Designing a nanobody against a FANCL C-terminal domain-containing protein

The target is a FANCL C-terminal domain-containing protein from rosids, possibly just one domain of it.

Target sequence: MPPDVEKNDQQVECGICYAQSLPIDDELRDNSGTGTDYTCDNTSCNKAFHSICLVDWLRSITTTRQSFDVLFGSCPYCSEPVAVKINSVKR

Starting nanobody, numbered sequentially along the chain: QVQLQESGGGLVQPGGSLRLSCTASESLSHFFPIGWYRQISGKERELVARIFIRYGYIDYSDSVKGRFTITRDNTKNTVYLQMNSLKRGDTAVYYCNAALRIGDRPERIWGQGTQVTVSS

Modelled complex:
């Protein structure tokens, strides 16, 4: 971990893939080079994810529900509700 | 206990090639991302390449893009890193790494590492 990080909310690792930023890659489209963009709403958990990683996690779970382009499920760390858009995920 | 077993490291001249293998003790379908990190002496581990198993997304670090290729063989529970056009700066210990569900949580596991040395 770099010793001199920016204040407070920088260089947070995704709770699923354990990377701070996704690589720069045209196949990732809007996700190219992005940091974590989803935070669990439970203030006691506050775990961060890339939306693409959270979609992948939720699709491994049989109780996950989908409505339009949104997956609904449970945070992998605290089990509270999460909802994530799947539009940017590679088809 | 899930394990990752690496092989294929060694000594190679600049411009040469090596193929690393990482064999998992479980089906690859159990992993979220699986891939390769490396640790250059005196530096922190850095991502080299990984596969997001469900969707097949593959990401490479900028320093290896175009030279390294990550692939998988689901029947052998194995992920490969084909390293071409090797440079002295690629000298490092290469680690297989994966995230998977253990109990109700994502967990990260590491292989033992395999040394790659690029030297003339």
């Amino acid at each position: 971990m770099p010793p001199d990080v920016e204040k407070n909310d920088q260089q947070v690792e995704c709770g699923i893939c354990y990377a701070q930023s996704l690589p720069i890659d045209d196949e990732l489209r809007d996700n190219s080079g992005t940091g974590t963009d989803y935070t669990c709403d439970n203030t006691s958990c506050n775990k961060a994810f890339h939306s693409i990683c959270l979609v992948d996690w939720l699709r491994s779970i049989t109780t996950t529900r989908q409505s339009f382009d949104v997956l609904f499920g449970s945070c992998p760390y605290c089990s509270e509700p999460v909802a994530v858009k799947i539009n940017s995920v590679k088809r | 206990q899930v394990q990752l077993q690496e092989s294929g490291g060694g000594l190679v001249q600049p411009g040469g090639s090596l193929r690393l293998s990482c064999t998992a003790s479980e089906s690859l379908s159990h992993f979220f991302p699986i891939g390769w990190y490396r640790q250059i002496s005196g530096k922190e581990r850095e991502l080299v390449a990984r596969i997001f198993i469900r969707y097949g997304y593959i990401d490479y670090s900028d320093s290896v893009k175009g030279r390294f290729t990550i692939t998988r063989d689901n029947t052998k529970n194995t992920v490969y890193l084909q390293m071409n056009s090797l440079k002295r700066g690629d000298t490092a210990v290469y680690y297989c790494n994966a995230a998977l569900r253990i109990g109700d949580r994502p967990e990260r596991i590491w292989g033992q590492g395999t040394q790659v040395t690029v030297s003339s």

Nothing here is measured in a lab: every structure and every effect is a computed prediction.

Step 1 makes the swaps F52L+Y55F+D104P in the binder. In CDR2, F52 rests on target C17 and Y55 on target D56, while D104 in CDR3 grazes target W57 and P76. The variant underperforms the start by a wide margin in silico and is dropped. The model cannot place it reliably, so there are no new contacts to explain the loss.

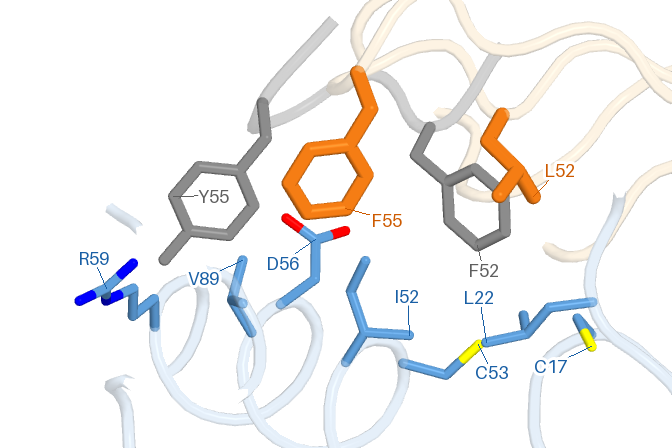
Y55F and F52L near target C17, I52 and D56, with old side chains in gray, new ones in orange and target residues in blue. Dashes in these pictures mark polar contacts in a single prediction; some don't hold up in repeat predictions, and the text doesn't count them.

Step 2 tries R50T+Y55Q+A99R on the starting design, where R50 touches target A19, Y55 meets target D56 and A99 lies against target Y18. Computed binding goes down sharply, and no dependable complex emerges. Arginine may be too large for the space alanine fills, though either of the other swaps could be responsible.

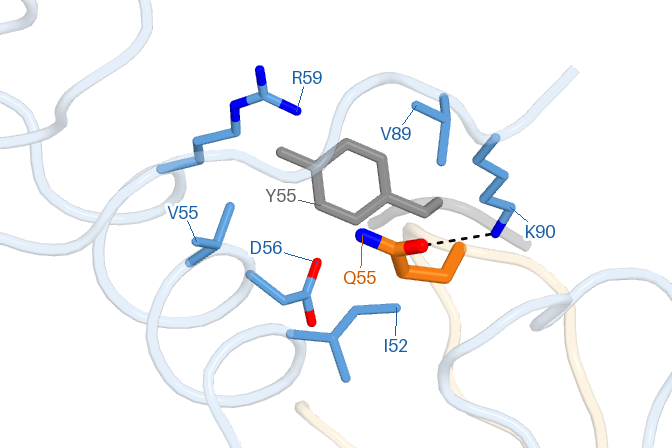
Y55Q beside target I52, V55 and D56.

Step 3 applies Y57W+R101K to the start. Binder Y57 contacts target L28 and V89, while R101 leans on target W57 and I61 and hydrogen-bonds to target S60. The pair is predicted to be beneficial and gives the best design so far. The binder's new W57 lies against target L22, P23, L28 and I52, a nonpolar patch that plausibly suits the larger ring. K101 still touches target W57 and bonds to the backbone of target S60. Neither swap is tested alone, so the credit cannot be divided.

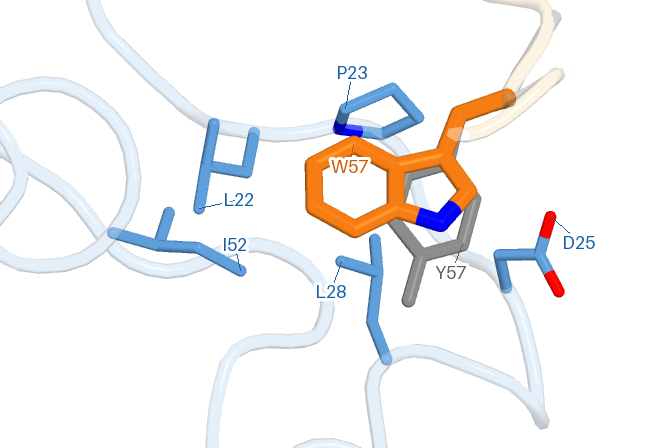
Y57W among target L22, P23, L28 and I52, with the old binder laid onto the new pose.

Step 4 adds F52W+Y55R. Binder F52 currently touches target C17 and P23, and Y55 touches target I52 and D56. This variant is predicted to bind more tightly, and both swaps join the best design so far. W52 keeps the old contacts and also reaches target A19. R55 stays against target I52 and forms a salt bridge with target D56, as binder R54 gives up its own. Broader ring coverage and a well-placed positive charge may both contribute.

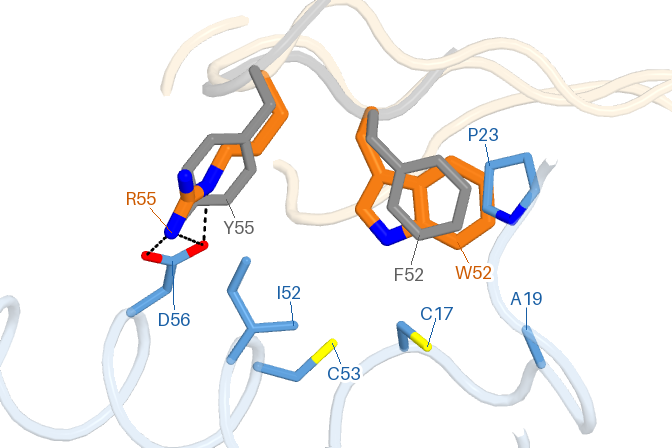
F52W and Y55R with target C17, A19, P23, I52 and D56.

Step 5, W52F+R55Y+W57Y, restores three starting residues. Beforehand, W52 covers target C17, A19 and P23, R55 engages target I52 and D56, and binder W57 spans target P23, D25, L28 and I52. Computed binding falls steeply, so the reversal is discarded. F52 loses target A19, Y55 cannot form a salt bridge, and Y57 leaves target P23 and I52. The tyrosines hydrogen-bond to the target backbone at I52 and E27, but apparently this does not compensate. The three CDR2 residues matter as a group.

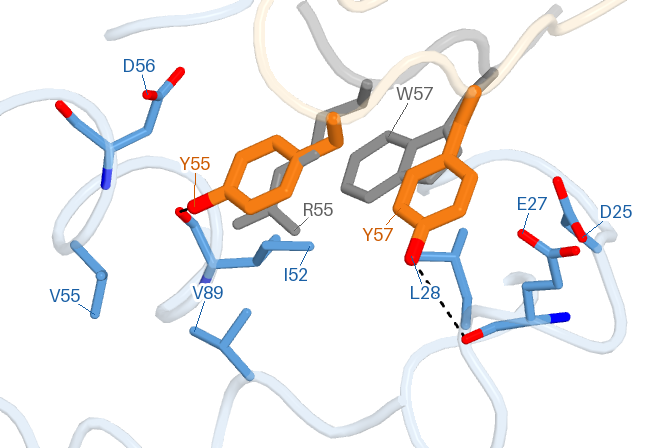
W57Y and R55Y near target E27, L28, I52 and D56.

Step 6 tests R55Y+D104Y on the step 4 design. R55 touches target I52 and pairs with target D56, whereas D104 only brushes target W57 and P76. By the model, the variant is less likely to bind. Y55 offers target D56 a hydrogen bond, the salt bridge passes back to binder R54, and Y104 remains peripheral. Losing the arginine is a plausible cost, but the bulkier residue at 104 may also hurt.

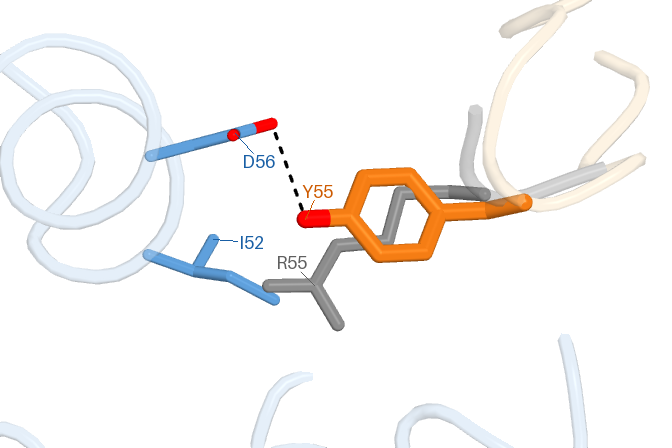
R55Y beside target I52 and D56.

Step 7 is W57I+R108W. Binder W57 sits on target P23, D25, L28 and I52, and R108 lies along target Y18. The combination is predicted to be deleterious and is not kept. I57 holds most of the patch but falls short of target I52, while W108 still touches target Y18. The shorter reach at 57, or the loss of a positive charge facing an acidic target, could account for this.

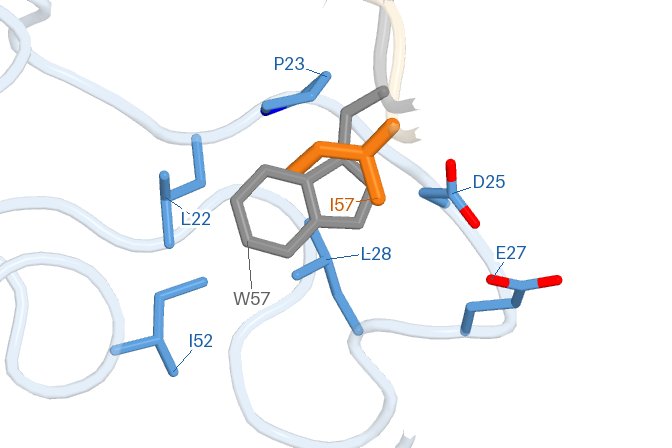
W57I among target P23, D25, L28 and I52.

Step 8 introduces R50F+K101Y+R108V, replacing residues that touch target A19, W57 and Y18, respectively. The variant is predicted to bind far more weakly and is set aside. Its position on the target is too uncertain to read contacts from. Three flexible, positive side chains disappear together, so charge and shape are both possible causes.

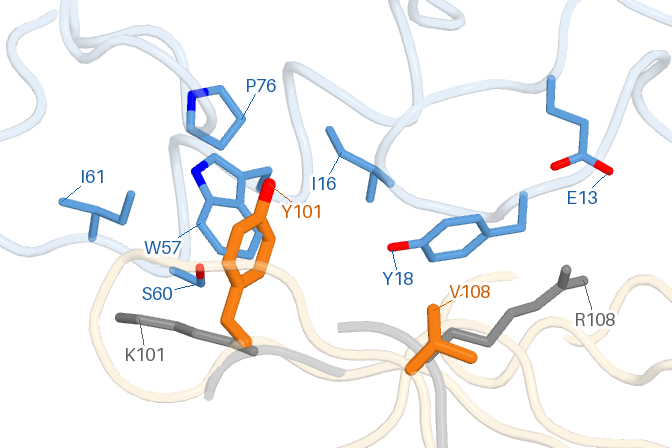
K101Y and R108V near target E13, Y18, W57 and S60, with the variant laid onto the earlier design's pose.

Step 9 makes P106W+E107D in CDR3. P106 nestles among target I16, W57, P76 and Y77, and E107 has only slight contact with target Y18. The variant underperforms the step 4 design in silico. Yet W106 keeps proline's partners and adds hydrogen bonds to target Y18 and the backbone of target G15, so the local contacts do not explain the result. Proline's rigidity may help shape the loop, and elsewhere binder D59 loses target P23.

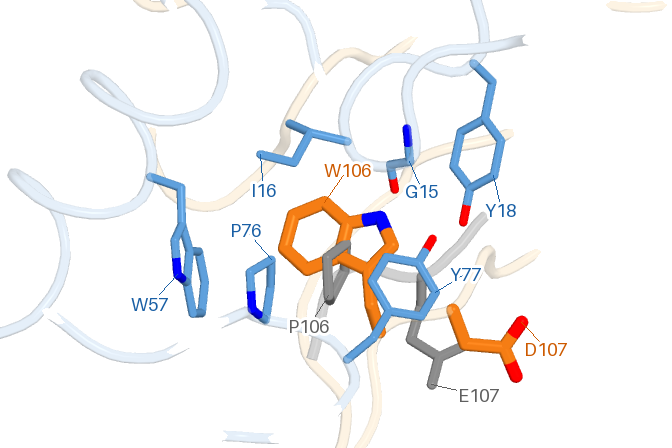
P106W and E107D with target G15, I16, Y18, W57, P76 and Y77.

Step 10 combines F32W+W52F+I58Q. F32 in CDR1 lies against target I16, D56 and W57, W52 covers target C17, A19 and P23, and I58 skims target P23. Computed binding goes down, and the swaps are dropped. W32 and Q58 have the same partners as their predecessors, while F52 again loses target A19. That fits a preference for tryptophan at 52 without isolating it.

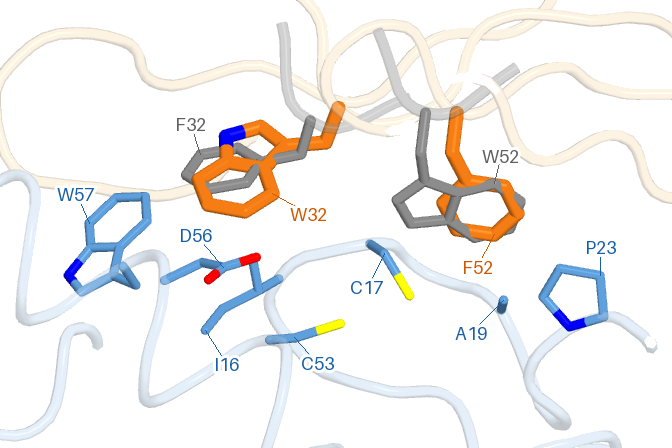
F32W and W52F near target I16, C17, A19, P23 and W57.

Step 11 tries P33D+R54L+R55Y. P33 rests on target C17, R54 is at the edge of target D56, and R55 bridges to that aspartate while touching target I52. The model finds this variant much less likely to bind and gives it no reliable placement. Removing two arginines and adding an aspartate may make the binder a poor match for this acidic surface.

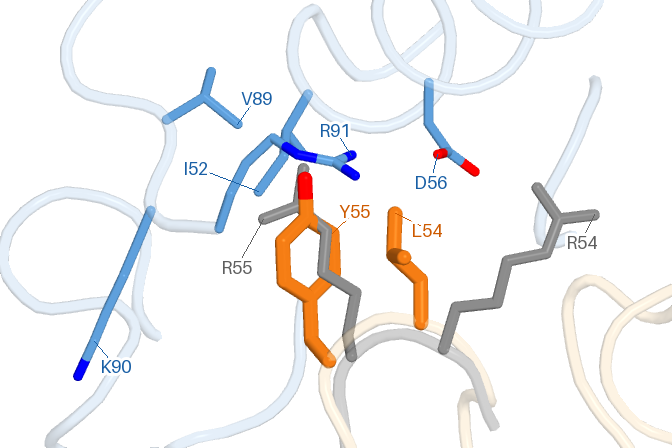
R55Y and R54L near target I52, D56 and V89.

Step 12, still built on step 4, is R55Y+L100A+D104N. R55 engages target I52 and D56, L100 has no lasting target contact, and D104 grazes target W57 and P76. The set is predicted to be neutral and is not adopted. Y55 hydrogen-bonds to target D56, A100 remains out of contact, and N104 also brushes target I61. Binder R54 and R108 gain salt bridges to target D56 and E13, respectively. Gains and losses may be cancelling.

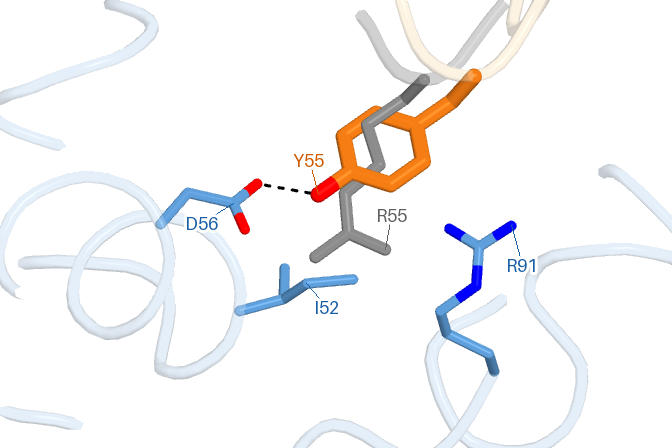
R55Y with target I52, D56 and R91.

Step 13 pairs R50I+R55Y. R50 touches target A19, and R55 has its usual partners, target I52 and D56. This design is predicted to bind more weakly and is discarded. I50 makes no stable contact, while Y55, R54 and R108 behave as in step 12. The comparison suggests that the long side chain at 50 is useful, although this variant also lacks L100A and D104N.

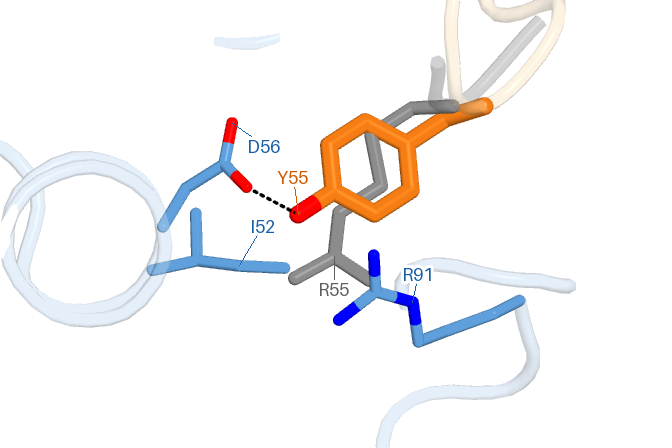
R55Y alongside target I52, D56 and R91.

Step 14 makes I58L+L100A+D104N. I58 skims target P23, L100 has no regular partner, and D104 lightly touches target W57 and P76. The variant outperforms the step 4 design in silico and becomes the best design so far. The swapped residues gain little beyond N104 brushing target I61. Elsewhere, binder R55 adds a salt bridge to target E27, binder W57 hydrogen-bonds to that same glutamate, and R108 pairs with target E13. The benefit may therefore be indirect, through loop positioning or the removal of a negative charge. Step 12 shares two of these swaps, so R55, L58 or both probably make the difference between them.

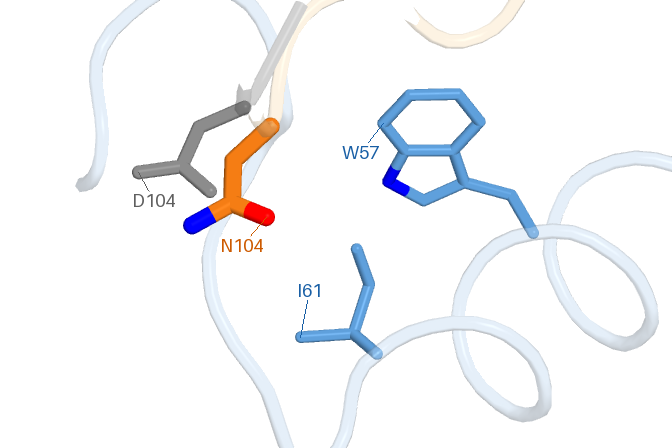
D104N beside target W57 and I61.

Step 15 tests F32W+P106A on this new design. F32 contacts target I16, D56 and W57. P106 sits among target I16, W57, P76 and Y77, and its backbone hydrogen-bonds to target Y18. The pair is predicted to be deleterious. W32 loses target D56, and A106 loses target I16 and the bond to Y18, though it gains a backbone hydrogen bond with target P76. Together with step 9, this hints that proline fits better than a larger or smaller residue, but F32W could also be at fault.

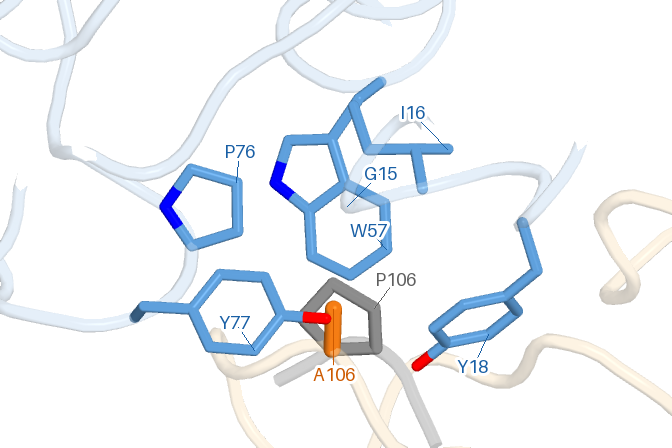
P106A among target I16, Y18, W57, P76 and Y77.

Step 16 applies P33N+I102V to the step 14 design. P33 rests on target C17, and I102 has no persistent contact. Computed binding stays about level, and the swaps are not kept. N33 hydrogen-bonds to the backbone of target C17, while binder F32 loses target D56, perhaps an even trade of packing for a polar contact.

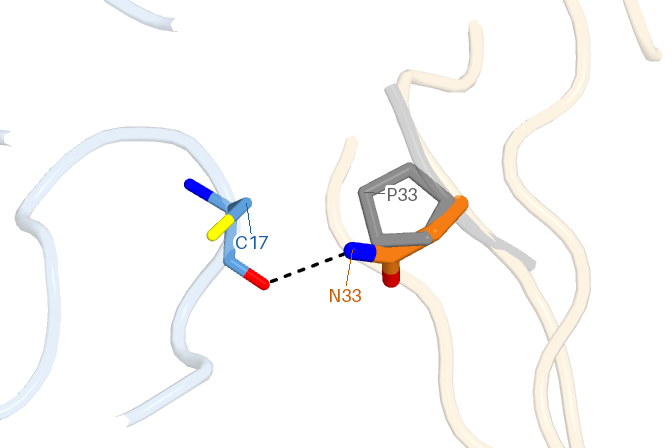
P33N beside target C17.

Step 17 tries H30N+P33N. H30 makes no consistent contact, and P33 again starts against target C17. The change is predicted to be neutral, leaving the best design so far in place. N30 stays out of the interface, N33 bonds to the backbone of target C17, and F32 again loses target D56. Position 33 seems to tolerate asparagine.

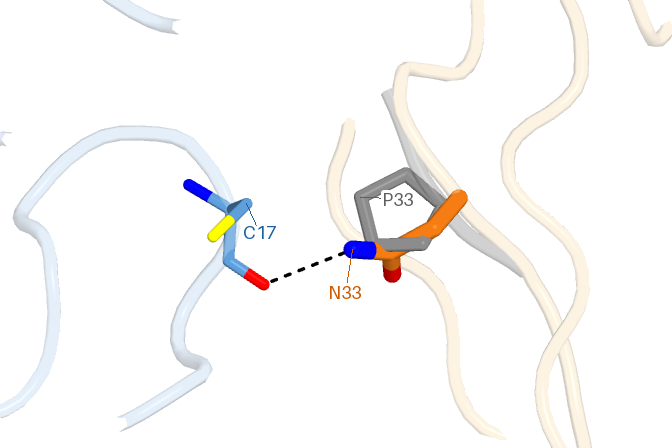
P33N next to target C17.

The best design overall comes from step 14. It carries F52W+Y55R+Y57W+I58L+L100A+R101K+D104N and is predicted to bind far more tightly than the start, with a confidently modelled interface.

Final sequence: QVQLQESGGGLVQPGGSLRLSCTASESLSHFFPIGWYRQISGKERELVARIWIRRGWLDYSDSVKGRFTITRDNTKNTVYLQMNSLKRGDTAVYYCNAAAKIGNRPERIWGQGTQVTVSS

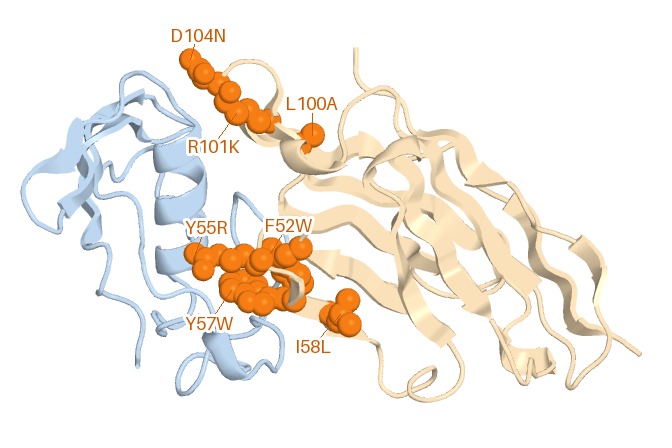
The whole final complex, with the target in pale blue, the binder in pale orange and side chains that differ from the start as orange spheres.

The predictions favor a binder that covers this target's nonpolar patches with rings and meets its acidic residues with positive charges. In CDR2, that means tryptophan at 52 over target C17, A19 and P23, tryptophan at 57 over target P23, L28 and I52, and arginine at 55 between target E27 and D56. Binder F32 and P106 share the patch around target I16 and W57. Around them, the favored design has a small A99 against target C17 and Y18, and long basic side chains: R50 at target A19, K101 at target W57, S60 and I61, and R108 at target E13 and Y18.

Binder positions 30, 100 and 102 lie outside the interface and accept the swaps tried, and asparagine fits at 33 and 104. The predictions disfavor smaller residues at 52 and 57, removing several positive charges at once, and combinations that replace P106 or enlarge F32. Because every step changes several residues, these preferences are firmer for groups of swaps than for any single one.